Student: What surface does this nanobody cover on its target, the arginine biosynthesis bifunctional protein ArgJ from Spirochaetota? Here are the sequences.

Target: MAKKIAGDGEGATHLIECNVCGAKNDEVARNLAKSVISSSLVKAAFFGKDANWGRILCAMGYSGELFTQSGTSVFFDSGAGEIEVFHKGVPLDFDEPKAKEILGETEVRIRIELEDGKGKGTAWGCDLTYDYVKINGDYRT

Starting nanobody: QVQLQESGGGLVQPGGSLRLSCAASGTFFAYQMMGWYRQAPGKERELVASILLLGGLYYAESVEGRFTISRDNVKNTLYLQMNSLKPEDTAMYYCRDYVDGSWGQGTQVTVSS

The two are predicted to dock like this:
């Protein structure tokens, strides 16, 4: 039996998409999305089903790209629905139980809307849990 | 984990001033994305002011021009300078760190008419 199953992400807790629109240009949008998906703090928030827009903004800041915070909005969506958590620079008092349901799905999207231009970009990542590693415990490198 | 401690609340006459402080400690404080919230009896908690990444500021319409949020990164302290206080500003005031999601325990502000 080939070890392809362990590499296919079977048992992964989340497939995470980060979609950025409204950036100055497509390169900025891609770099922002890549920074968000690559952030260990953002991945840890997904593991805990925490709709943590603060960590997303931190990751955007670490990208080195310029963006206008007062035009920034952040949403999470999945098969369980959609929720806005940060609106045009303003922290929202959002329904955290609903956000946890949305983040309980295996496929979750972070949507970041800017007002800097028409640039768009997408990045994908996932988290791996202890349970995923244990389910695939016969995996050899 | 961020730990937050508010202080500076009290009783003040209408038109008076107070300065609230929120002392913060923890590994995530370097970004200092934080906000002040208030909750009056029988009301929902509301955002008063926030200071975010790169110093971006927000103020609720009801306090704009009267309240000033600021921070001291050396002391790891968030401030809310409250001027021209009104009875409607009476509430428990809380600070929040947006990276960790932590809340302070609150400090009472009472503006007596």
């Amino acid at each position: 039996m080939a070890k392809k199953i362990a590499g296919d992400g079977e048992g992964a807790t989340h497939l995470i998409e980060c979609n950025v629109c409204g950036a100055k240009n497509d390169e900025v949008a891609r770099n922002l999305a890549k920074s968000v998906i690559s952030s260990s703090l953002v991945k840890a928030a997904f593991f805990g089903k925490d709709a943590n827009w603060g960590r997303i903004l931190c990751a955007m800041g670490y990208s080195g790209e310029l963006f206008t915070q007062s035009g920034t909005s952040v949403f999470f969506d999945s098969g369980a629905g959609e929720i806005e958590v940060f609106h045009k620079g303003v922290p929202l008092d959002f329904d955290e139980p609903k956000a946890k349901e949305i983040l309980g799905e295996t496929e979750v999207r972070i949507r970041i809307e800017l007002e800097d231009g028409k640039g768009k970009g997408t990045a994908w990542g996932c988290d791996l849990t202890y349970d995923y590693v244990k389910i695939n415990g016969d995996y050899r490198t | 984990q961020v730990q937050l401690q508010e202080s500076g609340g009290g009783l003040v006459q209408p038109g008076g001033s107070l300065r609230l402080s929120c002392a913060a400690s923890g590994t995530f404080f370097a970004y200092q994305m934080m906000g002040w919230y208030r909750q009056a009896p029988g009301k929902e908690r509301e955002l008063v002011a926030s200071i975010l990444l790169l110093g971006g500021l927000y103020y609720a319409e009801s306090v704009e021009g009267r309240f000033t949020i600021s921070r001291d990164n050396v002391k790891n302290t968030l401030y809310l300078q409250m001027n021209s206080l009104k009875p409607e500003d009476t509430a428990m005031y809380y600070c929040r760190d947006y990276v960790d999601g932590s809340w302070g325990q609150g400090t009472q502000v009472t503006v007596s008419s």

Tutor: It covers a helical stretch bearing Trp53, Gly54, Leu57 and Cys58, with nearby Gln69, Phe86, Val90 and Pro91 and a polar area around Asn52, Arg55 and Glu96. Both chains are numbered sequentially, without an antibody scheme. Every structure and effect here comes from computer prediction, with nothing measured in a lab.

Student: Each candidate is built from the current lead and compared with it, beginning with the starting nanobody. What does L53F+Y58I do?

Tutor: It underperforms badly in silico. In the binder's CDR2, Leu53 makes a backbone hydrogen bond to target Gln69, and Tyr58 rests against target Val90. The candidate has no reliable docked structure, so its contacts are unknown. Both new residues are hydrophobic, which suggests that hydrophobicity alone is not enough.

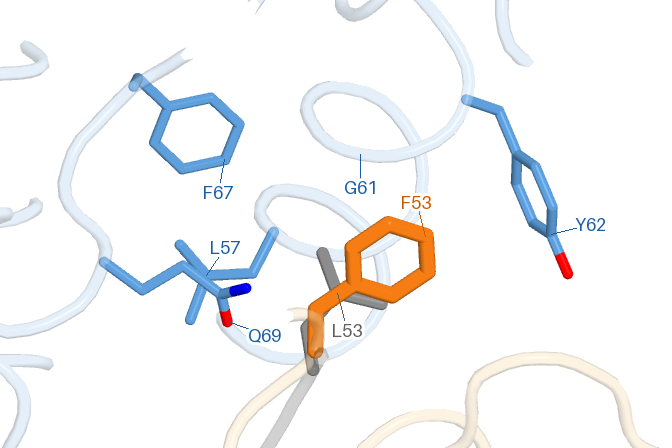
L53F near target Leu57, Tyr62 and Gln69, with the old side chain gray, the new one orange and target residues blue. Throughout, dashed lines are the polar contacts of just the one model drawn; the text counts only contacts that most of the models share.

Student: And Y31G+Y58Q?

Tutor: The modelled interaction gets much weaker. Binder Tyr31, in CDR1, lies against target Cys58 and Tyr62. Glycine removes that ring while glutamine replaces the one beside target Val90. No dependable pose emerges, and neither change can be blamed alone.

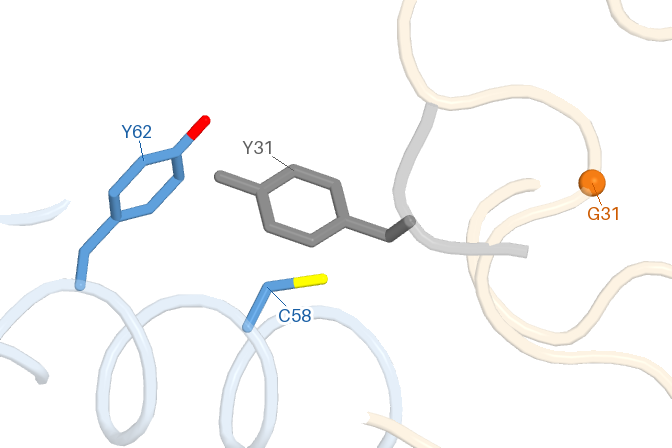
Y31G beside target Cys58 and Tyr62, with the variant laid onto the earlier design's pose.

Student: What about Y31R+Y98F?

Tutor: That pair is predicted to destabilize the complex greatly. Yet binder Arg31 touches and hydrogen-bonds to target Tyr62, and Phe98 in CDR3 keeps the tyrosine's contacts with target Trp53 and Pro91. The Cys58 contact goes, as does the salt bridge from binder Arg96 to target Glu96. Those losses may matter, but do not clearly explain so large a drop.

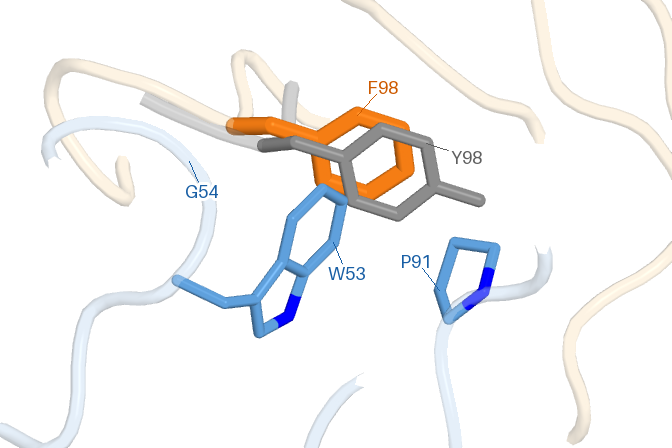
Y98F with target Trp53, Gly54 and Pro91.

Student: How does Y31E+G101R fare?

Tutor: It outperforms the starting nanobody in silico and becomes the current lead, carrying both changes forward. Binder Gly101 in CDR3 has no lasting target contact, whereas Arg101 forms salt bridges with target Asp50 and Glu96. Its long, positive side chain suits that acidic pair. Glu31 gives up the tyrosine's contacts and binder Arg96 loses its bridge, so Arg101 is the likelier source of the gain, though it is not tested alone.

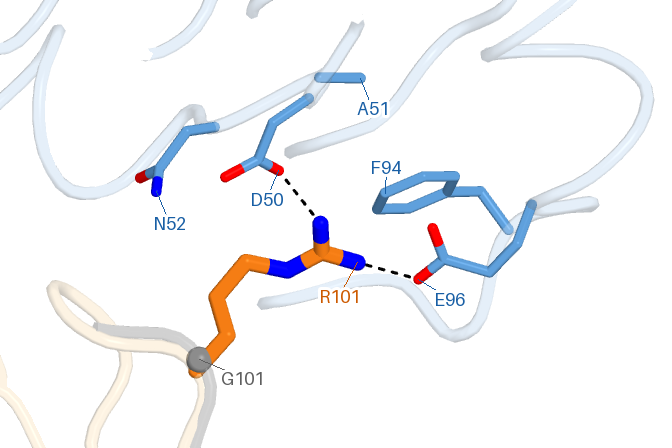
G101R with target Asp50, Asn52 and Glu96.

Student: What happens with A30H+S50L?

Tutor: The modelled interaction weakens sharply. In the current lead, CDR1's Ala30 only grazes target Tyr62, and CDR2's Ser50 sits against target Pro91. Both replacements are bulkier and might crowd the interface, but there is no trustworthy pose to confirm that.

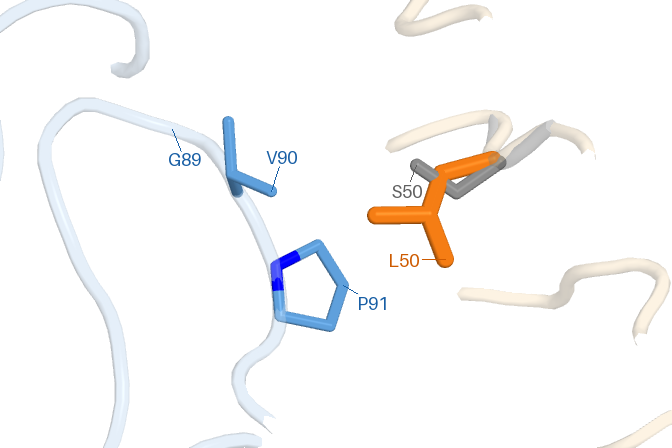
S50L near target Val90 and Pro91, with the variant laid onto the earlier design's pose.

Student: And A30V+Y98I?

Tutor: A large destabilization is predicted, with no settled placement of the binder. Its Tyr98 normally lies against target Trp53 and Pro91, two rings well suited to an aromatic partner. Branched isoleucine may fit them poorly, although the extra bulk at binder position 30 could also contribute.

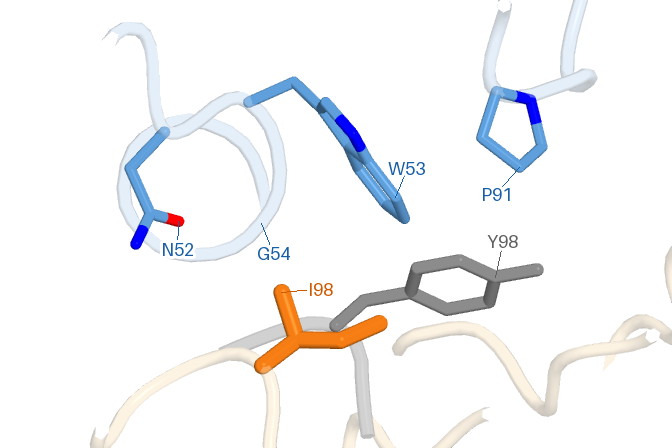
Y98I with target Asn52, Trp53 and Pro91.

Student: What does L52S+Y98F give?

Tutor: It falls far short of the current lead in silico. Binder Leu52, in CDR2, nestles among target Trp53, Gln69, Phe86 and Pro91. Small, polar serine would probably leave that largely hydrophobic site underfilled, while Phe98 drops the tyrosine's hydroxyl. The structure is too uncertain to show new contacts.

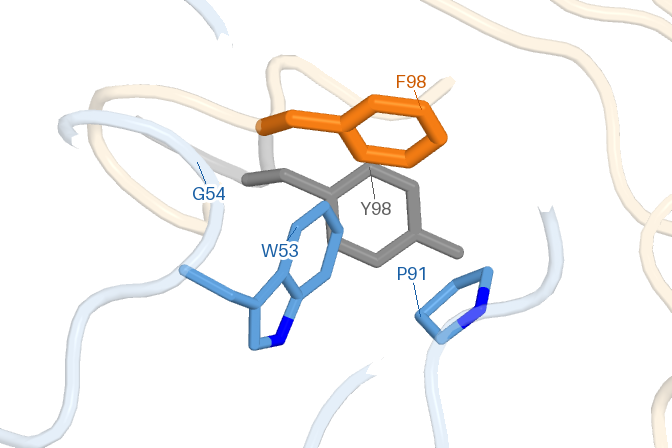
Y98F beside target Trp53 and Pro91.

Student: How about S50L+R101N?

Tutor: The modelled interaction becomes far weaker, and no credible arrangement appears. At binder position 101, short, neutral asparagine cannot reproduce arginine's salt bridges to target Asp50 and Glu96. Leucine again replaces the small serine beside target Pro91, so either change could be responsible.

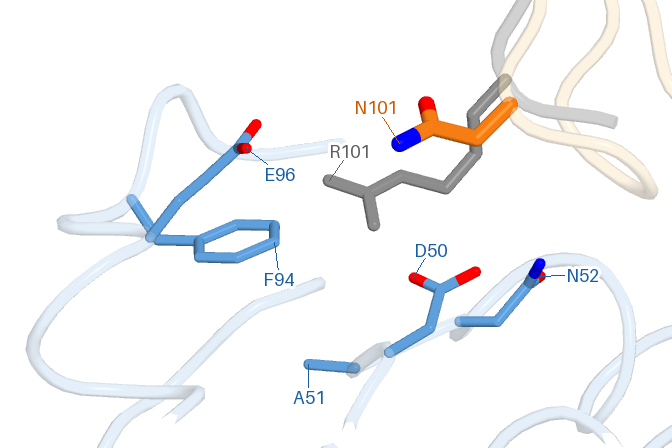
R101N with target Asp50, Asn52 and Glu96.

Student: What is the effect of F29I+R101G?

Tutor: It underperforms in silico. CDR1's Phe29 touches target Leu41, but Ile29 does not hold that contact. Gly101 gives up both salt bridges, and binder Ser50 leaves target Pro91. Binder Leu53 gains contacts with target Phe67 and Gln69, apparently too little to compensate.

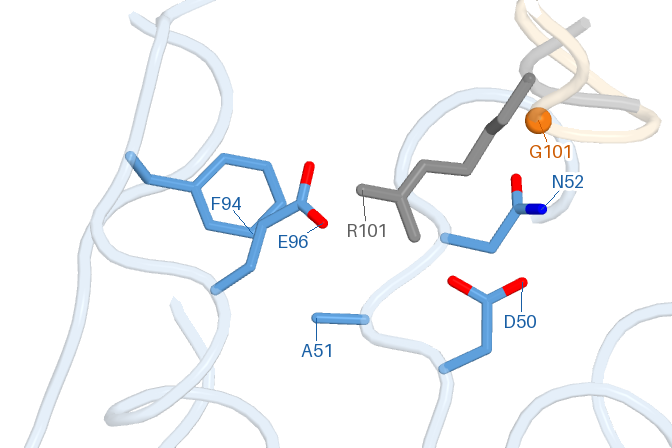
R101G with target Asp50, Asn52 and Glu96.

Student: And E31L+R101E?

Tutor: This is predicted to destabilize the complex severely. Neither glutamate nor leucine at binder position 31 engages the target consistently. At 101, the salt bridges give way to a negative charge near target Asp50, so repulsion is a plausible cause. Binder Ser50 also loses touch with target Pro91.

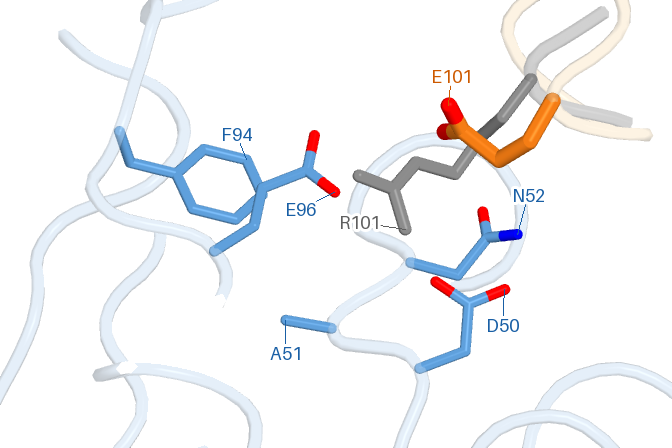
R101E with target Asp50, Asn52 and Glu96.

Student: Where does G56R+Y98V land?

Tutor: Far below the current lead in silico, without a convincing pose. CDR2's Gly56 just brushes target Gln69, and arginine adds bulk and charge there. Valine at binder position 98 offers much less surface than tyrosine to target Trp53 and Pro91. Either could unsettle the fit.

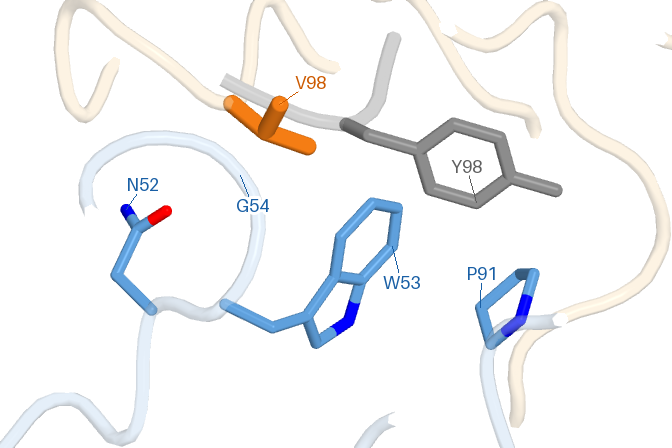
Y98V with target Asn52, Trp53 and Pro91.

Student: What about L52M+Y98D?

Tutor: The modelled interaction gets a great deal weaker, and the binder's position is unresolved. Methionine keeps binder position 52 hydrophobic, though with a more flexible shape. Aspartate at 98 swaps a ring for a charge beside target Trp53 and Pro91. That seems the harsher change, but the pair cannot be separated.

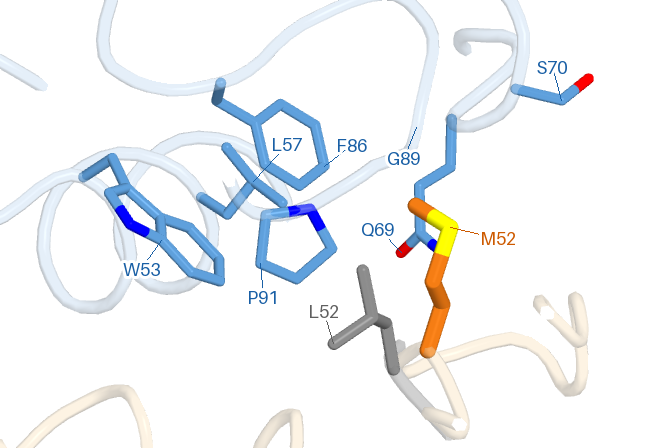
L52M among target Trp53, Gln69, Phe86 and Pro91, with the variant laid onto the earlier design's pose.

Student: How does F29I+A30K do?

Tutor: It is predicted to destabilize the complex. Binder Ile29 again lacks phenylalanine's contact with target Leu41, and Lys30 loses alanine's light touch on target Tyr62 without finding another partner. Binder Ser50 also parts from target Pro91. Both candidates containing F29I do worse, which hints that the ring's reach is useful.

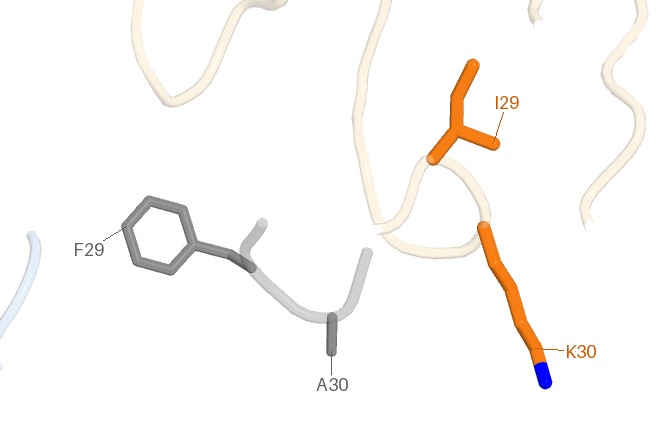
F29I+A30K with the old binder laid onto the new pose and no target residue close enough to be drawn.

Student: And M33V+R101G?

Tutor: It underperforms by a wide margin in silico, yielding no reliable pose. CDR1's Met33 lies over target Gly54 and Leu57, where glycine's missing side chain leaves room on the helix. Valine may be too short to reach in. R101G also removes the salt bridges, but its drop is smaller when paired with F29I, suggesting that Met33 matters.

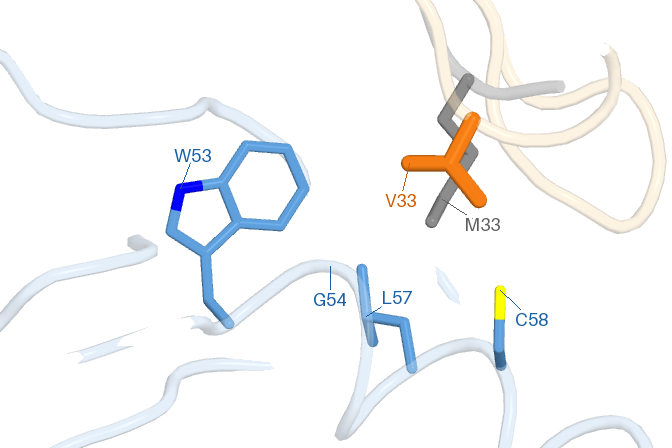
M33V with target Gly54, Leu57 and Cys58.

Student: What comes of L52I+Y98F?

Tutor: A much weaker modelled interaction. Binder Ile52 keeps leucine's contacts with target Gln69 and Phe86 but loses Trp53 and Pro91, perhaps because it branches closer to the backbone. Phe98 still touches both of those. However, every candidate with Y98F does far worse, so the missing hydroxyl may count too.

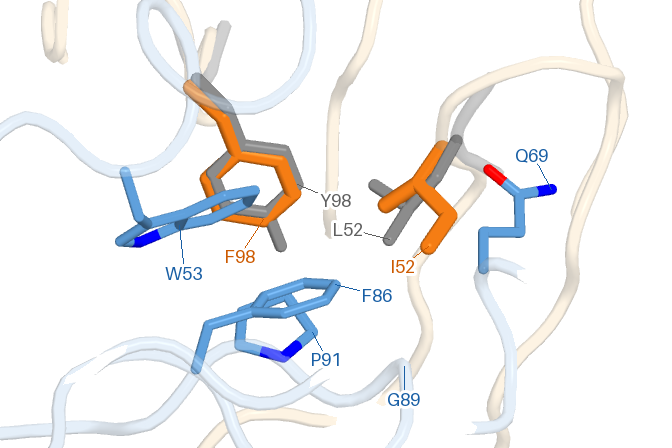
L52I+Y98F with target Trp53, Gln69, Phe86 and Pro91.

Student: How does G56S+Y58G fare?

Tutor: It outperforms the current lead in silico, and both changes are kept. Binder Ser56 skims target Gln69 much as glycine does. Gly58 gives up tyrosine's contact with target Val90, and binder Ser50 loses Pro91, while binder Leu53 gains packing against Gln69. CDR2 may settle differently, but the contacts do not clearly explain the gain. The earlier failures with Y58I and Y58Q therefore need not mean that the ring is required.

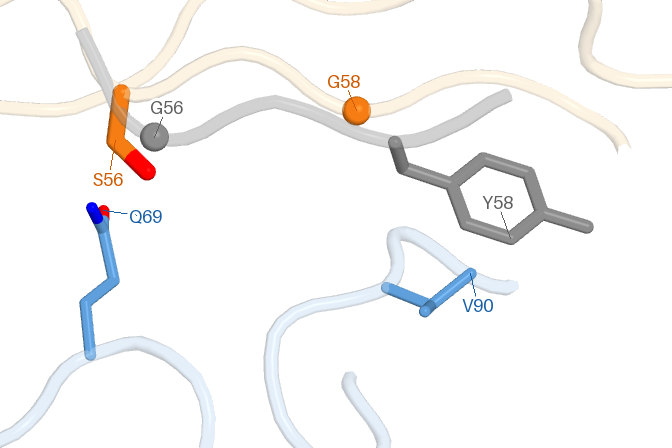
G56S+Y58G with target Gln69 and Val90.

Student: Which design is best overall?

Tutor: That one, combining Y31E+G56S+Y58G+G101R. Its modelled interaction is far stronger than the starting nanobody's, and its interface is predicted with confidence.

Final nanobody: QVQLQESGGGLVQPGGSLRLSCAASGTFFAEQMMGWYRQAPGKERELVASILLLGSLGYAESVEGRFTISRDNVKNTLYLQMNSLKPEDTAMYYCRDYVDRSWGQGTQVTVSS

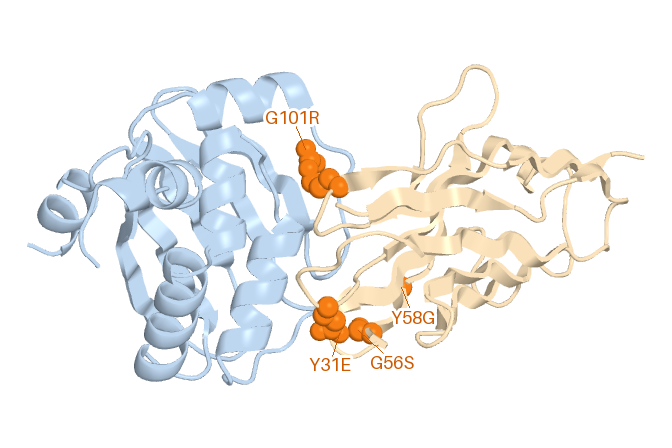
The whole final complex, with the target pale blue, the binder pale orange and side chains that differ from the start as orange spheres.

Student: So what does this target want from a binder?

Tutor: The predictions favor a closely fitted hydrophobic center. Binder Leu52 meets target Trp53, Gln69, Phe86 and Pro91, while the aromatic Tyr98 and framework Leu47 share Pro91. The binder's long Met33 covers target Gly54 and Leu57, its Phe29 reaches Leu41, and its small Ala30 sits against Cys58.

Around that center, they favor complementary charges: binder Arg101 with target Asp50 and Glu96, binder Asp100 with target Arg55, and framework Arg45 with target Asp93. Backbone hydrogen bonds join binder Val99 to target Asn52 and Arg55, and binder Leu53 to target Gln69. The best design needs no tyrosine at binder position 31 or 58, and has small residues at 56 and 58.

The predictions argue against losing or reversing the binder's positive charge at 101, replacing Leu52 or Tyr98 even conservatively, shortening Phe29 or Met33, and adding bulk at 30 or 50. Since every change comes paired with another, these preferences remain inferences.